A binder for this site has to cover exposed hydrophobic and aromatic side chains on several helices while also accommodating the charged residues around them, including a glutamate-rich loop. The target is a DUF7674 domain-containing protein from Zooshikella ganghwensis.

Target sequence: MSQSEFVYKLLSVCGGISSRWAGHLEFWEGEEAGHYNDMAVIVSYVVDSRVNNATDEFEVIFAIVEDAVNSSIRDTSELAIIGFLEGILLVGSHKGLTSKDFNDWLGVASNKSILELEQYFEGNT

The starting design is a 77-residue minibinder that meets the target through its first and third helices.

Starting sequence: SKEERKERRERYLGGDYAKFLKKYLKKKNPDLSDEEVEEIVAEMMDGFIYEADDEVQVLIMELIAEEAEEFFEELVQ

All structures and binding effects described here come from computation, and none has been measured in a laboratory. Each round makes substitutions in the reference, the best binder up to that point, and is judged against it.

## Round 1: D54→N

Introduced into the reference, D54→N is predicted not to alter binding. This helix 3 residue rests against the target's L90 as either aspartate or asparagine. The two are similar in shape, which suggests that the contact has little need of the charge. D54 stays.

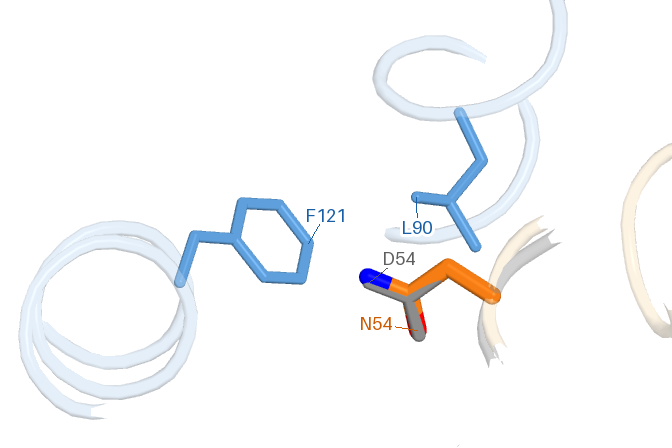
D54→N beside the target's L90 and F121, with the old side chain in gray, the new one in orange and target residues in blue. These views use one predicted model apiece and draw its polar contacts as dashes; the discussion ignores those that don't recur across predictions.

## Round 2: R5→V and L13→F

The variant with R5→V and L13→F is the weaker predicted binder. In helix 1, R5 forms a salt bridge with the target's E86 and lies against its Y120 and F121, whereas the short, neutral valine reaches only Y120. Phenylalanine at 13 keeps leucine's contacts with the target's Y36 and I82. The lost charge pair or the added bulk could be responsible, and neither substitution is kept.

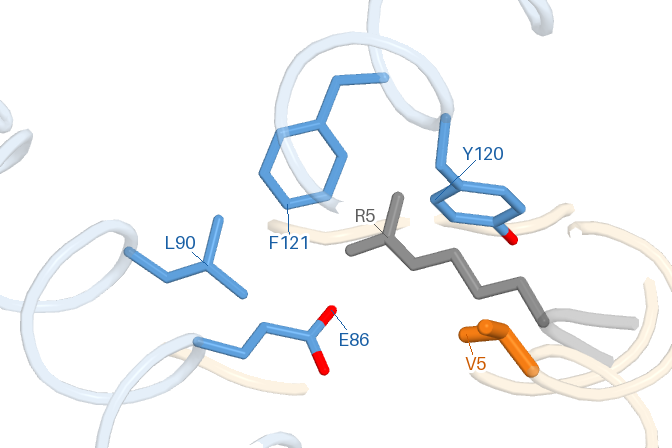
R5→V with the target's E86, L90, Y120 and F121.

## Round 3: F72→M

According to the prediction, the F72→M variant binds no differently from the reference. Near the end of helix 3, methionine touches the target's S19 just as phenylalanine does, so an aromatic ring appears unnecessary for this contact. F72 is retained.

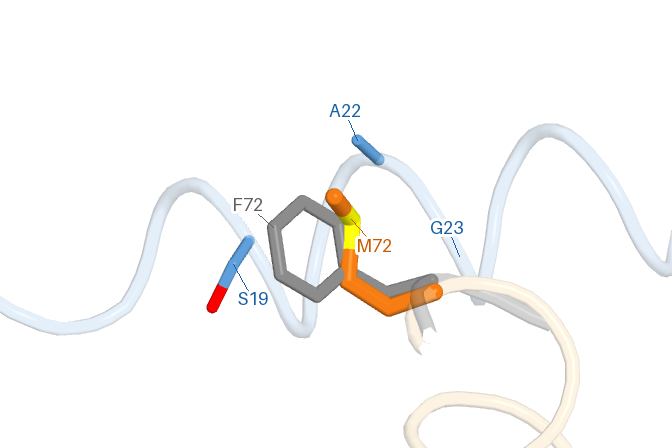
F72→M near the target's S19, A22 and G23.

## Round 4: L13→Y

L13→Y is predicted to reduce affinity. Tyrosine preserves the packing on the target's Y36 and I82 and adds a hydrogen bond to the I82 backbone, but the binder's Y17 loses contact with Y36. Both variants with a ring at 13 have fared worse, so the space may suit leucine better, and an extra hydrogen bond need not compensate. L13 remains.

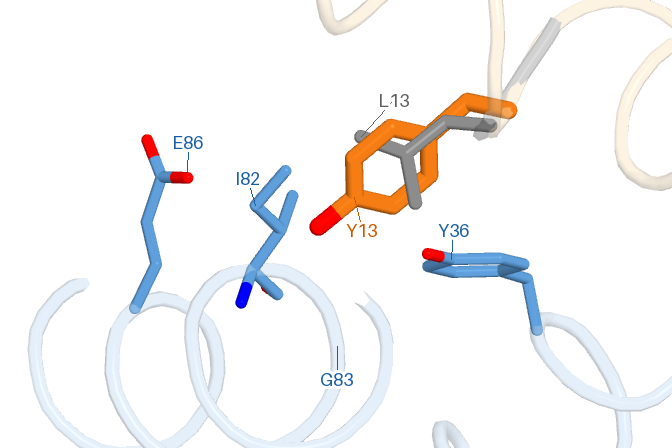
L13→Y among the target's Y36, I82, G83 and E86.

## Round 5: R5→E and K23→R

Following R5→E and K23→R, the binder is expected to bind about as tightly as the reference. E5 replaces the salt bridge to the target's E86 with a like-charge approach, though it hydrogen bonds to the target's Y120. Further along helix 1, R23 keeps lysine's packing on the target's F27 and W28 and its salt bridges to E29 and E31, while adding hydrogen bonds to the F27 and W28 backbone. The effects may cancel, or both may be small. Neither substitution is adopted.

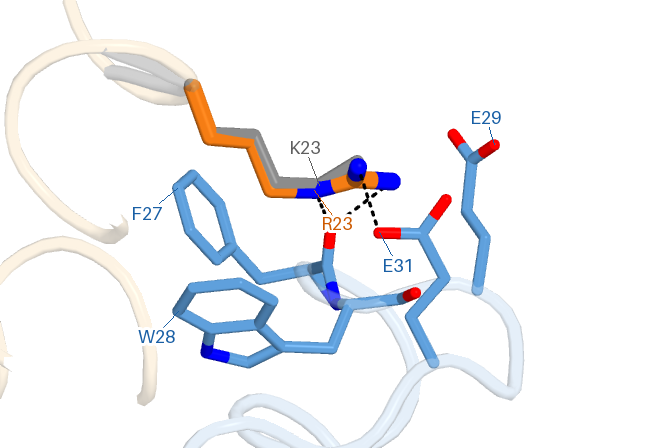
K23→R with the target's F27, W28, E29 and E31.

## Round 6: F71→A

Carrying F71→A, the binder is predicted to attach more firmly. In helix 3, alanine touches the same target residues as the ring it replaces: G23, E26 and F27. The binder's F72 gains contact with the target's A22, while its L75 leaves E26. A plausible reading is that a small side chain lets the two helices sit together more comfortably. This variant becomes the reference.

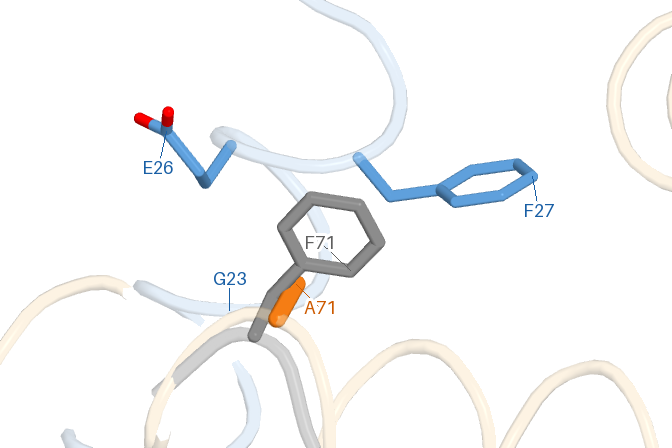
F71→A facing the target's G23, E26 and F27.

## Round 7: K27→E

In the updated reference, K27→E severely impairs predicted binding. The helix 1 lysine lies against the target's F27, whereas glutamate loses that contact and brings a negative charge close to the target's E29. More distant interactions also go, including the binder's R8 salt bridge to E78 and its E55 hydrogen bond to H94. Repulsion from the acidic loop is a likely cause, and K27 stays.

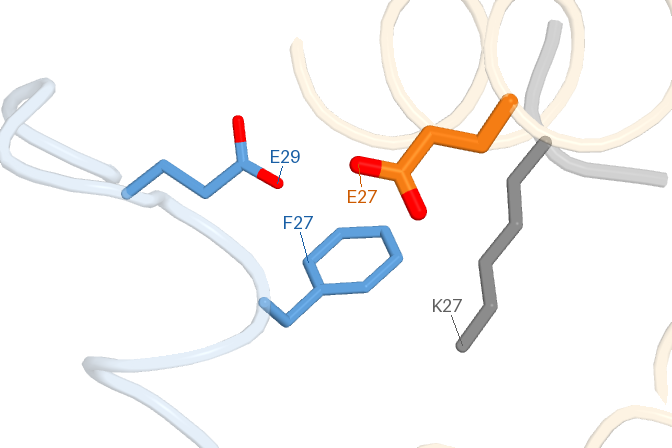
K27→E beside the target's F27 and E29.

## Round 8: V58→Y

The V58→Y variant is computed to be neither stronger nor weaker than the reference. In helix 3, valine packs against the target's L90 and H94, and tyrosine extends this to V91. Meanwhile the binder's D54 leaves L90 and its R5 loses the salt bridge to E86. There seems to be room for a ring but no net benefit, so valine is kept.

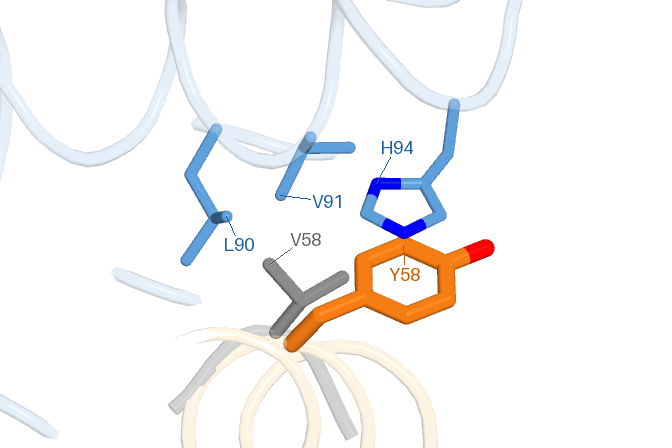
V58→Y against the target's L90, V91 and H94.

## Round 9: K23→M

By the prediction, the K23→M variant binds about as well as the reference. Methionine retains the packing on the target's F27 and W28 but cannot pair with E29 or E31. The binder's K27 now forms a salt bridge to E29, which may compensate. Lysine, arginine and methionine all offer a long aliphatic stretch, perhaps the main requirement here. K23 is retained.

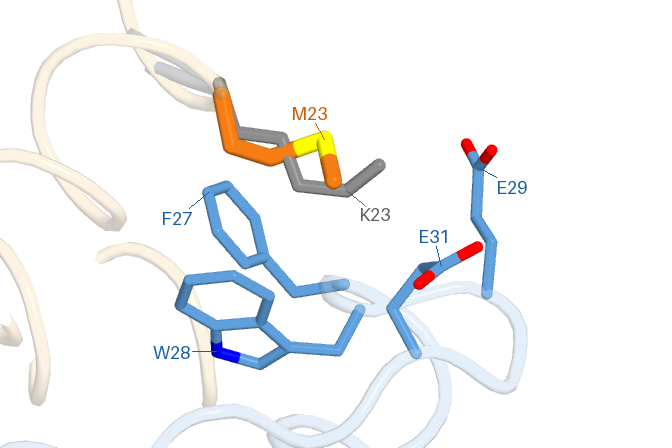
K23→M alongside the target's F27, W28, E29 and E31.

## Round 10: A68→G

Compared with the reference, A68→G is predicted to lower affinity. The alanine methyl group rests on the target's H24, and glycine makes no consistent contact. Glycine also favors helices less, so the cost may come from both lost packing and a looser helix 3. A68 remains.

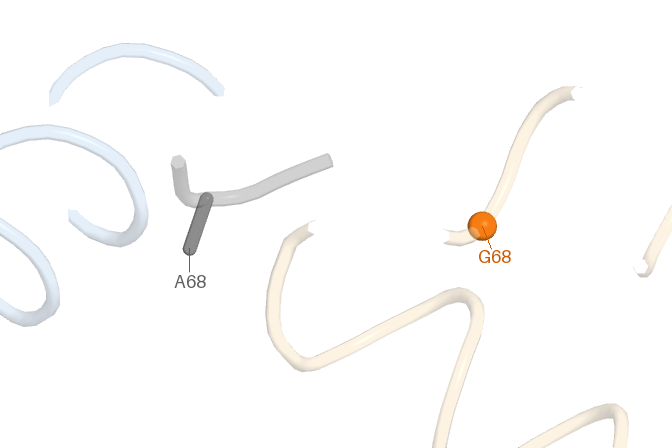
A68→G with the old binder laid onto the new pose and no target residue close enough to be drawn.

## Round 11: Y24→F and E67→D

After Y24→F and E67→D, the binder is expected to bind less tightly. In helix 1, Y24 only grazes the target's F27, while phenylalanine packs against it. In helix 3, E67 lies on that same target ring, but the shorter aspartate leaves it and forms a salt bridge with the target's K95. The binder's R8 also loses its pairing with E78. The new contacts apparently fail to offset the losses, although neither substitution can be blamed alone. Both are dropped.

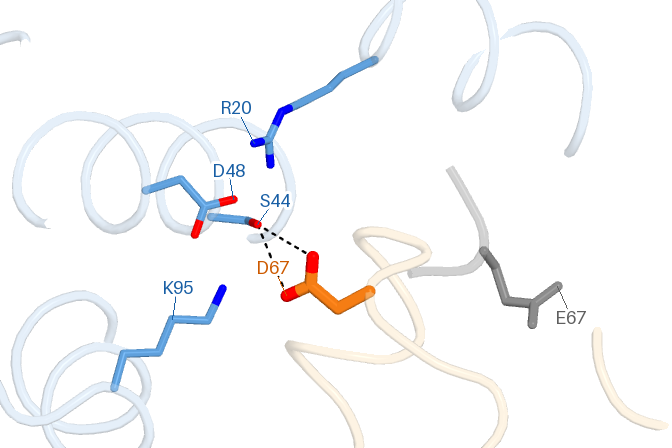
E67→D with the target's R20, S44, D48 and K95, the old binder laid onto the new pose.

## Round 12: R8→E and F72→L

With R8→E and F72→L, the binder is modelled as attaching less firmly. Position 8 in helix 1 still touches the target's I82, but its salt bridge with E78 becomes a meeting of like charges. Leucine at 72 keeps the target's S19 and loses A22. Since methionine was tolerated at 72 in an earlier reference, the charge reversal is the likelier cause, though it is not tested alone. Neither is kept.

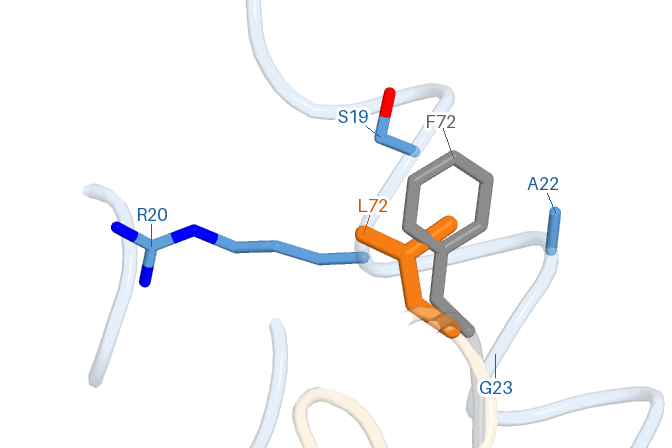
F72→L near the target's S19, R20, A22 and G23.

## Round 13: K19→E

Placed in the reference, K19→E sharply impairs predicted binding. The helix 1 lysine packs on the target's W28 and A33 and hydrogen bonds to the E32 backbone. The variant yields no reliable bound arrangement, so its contacts cannot be described. Glutamate cannot donate that hydrogen bond and would add negative charge beside an acidic loop, either of which could explain the result. K19 stays.

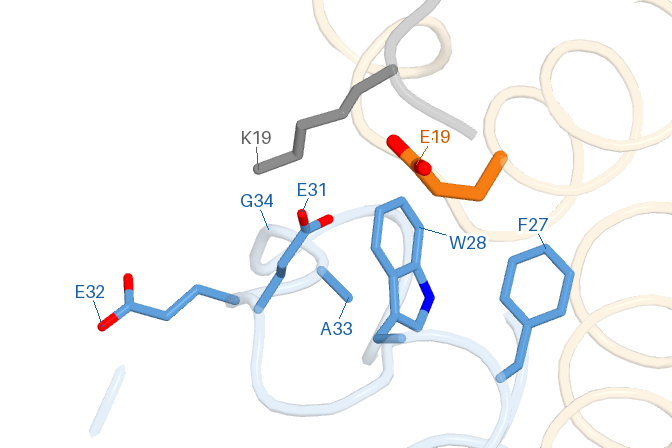
K19→E by the target's W28, E31, E32 and A33, with the variant laid onto the earlier design's pose.

## Round 14: K2→D and K27→F

The variant combining K2→D and K27→F is a weaker predicted binder than the reference. At the start of helix 1, K2 only brushes the target's Y120, and aspartate hydrogen bonds to it. The binder's new phenylalanine packs on the target's F27, as lysine did. These contacts do not explain the decline. Losing positive charge near the acidic loop would fit round 7, but position 2 may also contribute. Both lysines remain.

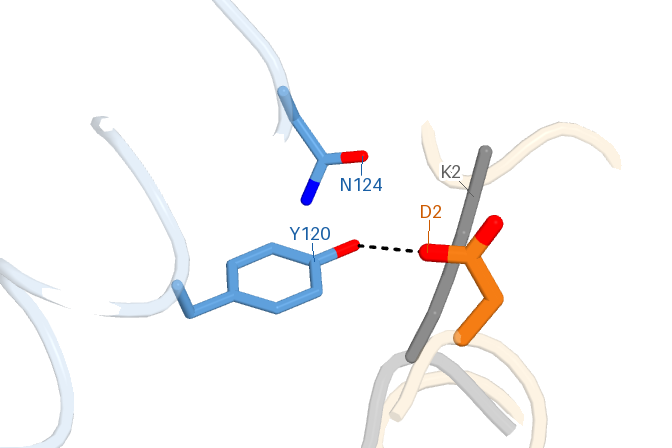
K2→D beside the target's Y120 and N124.

## Round 15: Y24→I and E69→D

The prediction has the variant with Y24→I and E69→D binding no differently from the reference. Isoleucine makes fuller contact with the target's F27 than tyrosine does. In helix 3, D69 keeps the salt bridge to the target's R20, packs against it, and avoids glutamate's close approach to the target's D48. These apparently favorable changes bring no net gain, and the reference is unchanged.

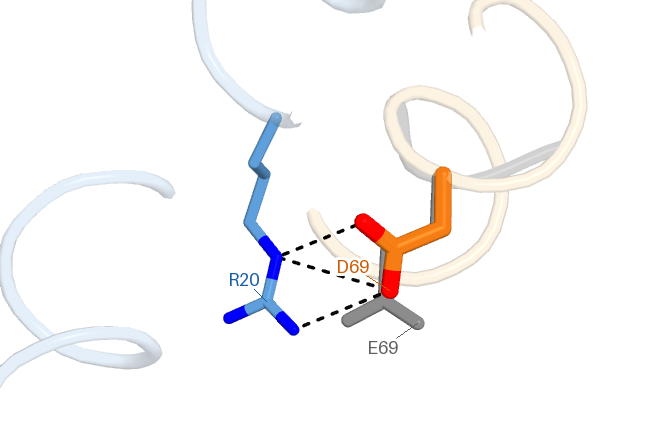
E69→D next to the target's R20.

## Round 16: R5→F and V58→A

Together, R5→F and V58→A are predicted to preserve affinity. F5 packs on the target's L117 and Y120, giving up F121 and the salt bridge to E86, which the binder's R9 takes over. A58 keeps the target's L90 but loses H94, and the binder's Q57 gains a hydrogen bond to the I82 backbone. Neighboring residues seem able to cover for the losses. The pair is not adopted.

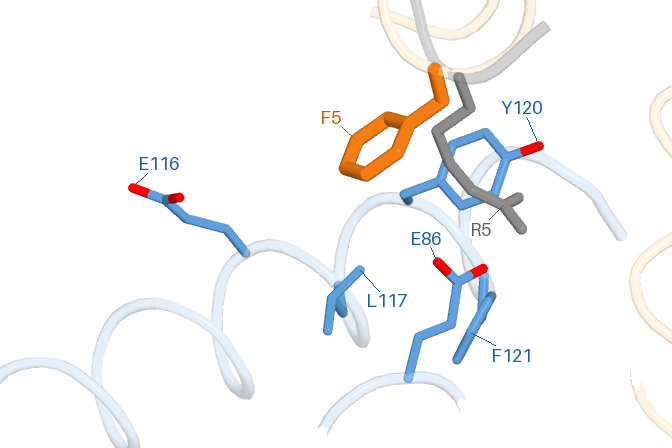
R5→F among the target's E86, L117, Y120 and F121.

## Round 17: D46→R and V58→A

Following D46→R and V58→A, the binder is expected to bind more tightly. Position 46, in helix 2, makes no lasting target contact as either residue. A58 touches the target's L90 and V91 in place of valine's L90 and H94. The binder's Q57 again hydrogen bonds to the I82 backbone, and its R8 gains a salt bridge to E86.

Alanine may allow a closer fit, while arginine may make the binder's overall charge better suited to an acidic target. V58→A brought no gain alongside R5→F and neither substitution is tested alone, so the credit belongs to the pair. Both enter the reference.

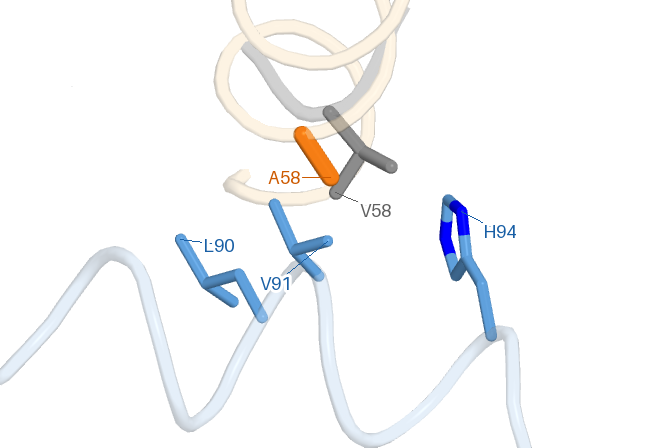
V58→A facing the target's L90, V91 and H94.

## Round 18: A65→G

Carrying A65→G, the binder is predicted to attach less firmly. This helix 3 alanine only skims the target's A40 and S44, and glycine skims S44 alone. Yet the binder's Q57 loses its hydrogen bond to I82, A58 leaves V91 and A71 leaves E26, despite new packing by A68 and E69. Such scattered changes suggest that glycine unsettles the helix. A65 is retained.

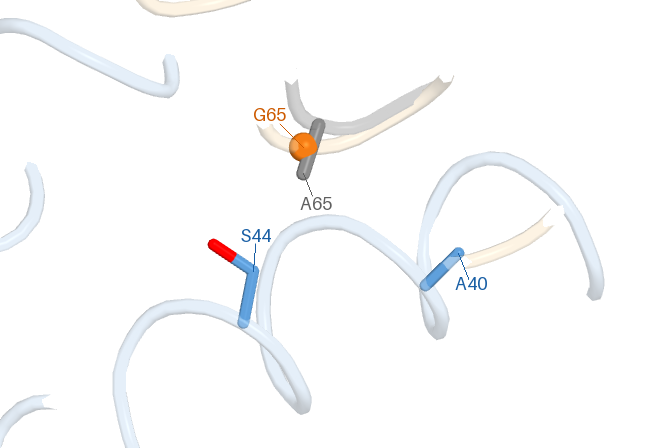
A65→G near the target's A40 and S44.

## The resulting design

The best design is that of round 17, which carries D46→R, V58→A and F71→A. Its predicted binding is far better than that of the starting design, and its interface is modelled with confidence.

Final sequence: SKEERKERRERYLGGDYAKFLKKYLKKKNPDLSDEEVEEIVAEMMRGFIYEADDEVQALIMELIAEEAEEAFEELVQ

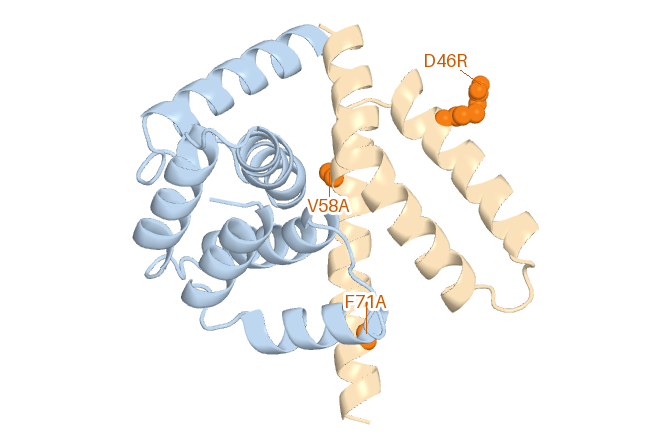
The whole final complex, with the target in pale blue, the binder in pale orange and the side chains that differ from the start as orange spheres.

## What the predictions favor

Along binder helix 1, the predictions favor lysine at 19 and 27, beside the target's F27, W28 and acidic loop. Glutamate at either position produces the largest predicted losses. Position 23 accepts long side chains with or without charge. Leucine is preferred to an aromatic ring at 13, against the target's Y36 and I82. Arginine is the safer choice at 8, near the target's E78 and E86, while position 5 appears more forgiving.

Along helix 3, they favor alanine at 71, opposite the target's G23, and alanine over glycine at 65 and 68. Position 58, over the target's L90 and V91, tolerates a range of sizes, with the best result coming from alanine paired with arginine at 46 in helix 2.

The binder's Y12, D16, F20, M61 and I64 also carry the modelled interface, supplying packing and, at D16, hydrogen bonds to the target backbone. They are never varied, so their preferences remain unknown. The main things to avoid are acidic side chains facing the target's glutamate-rich loop, glycine within helix 3, and added bulk justified only by an extra contact.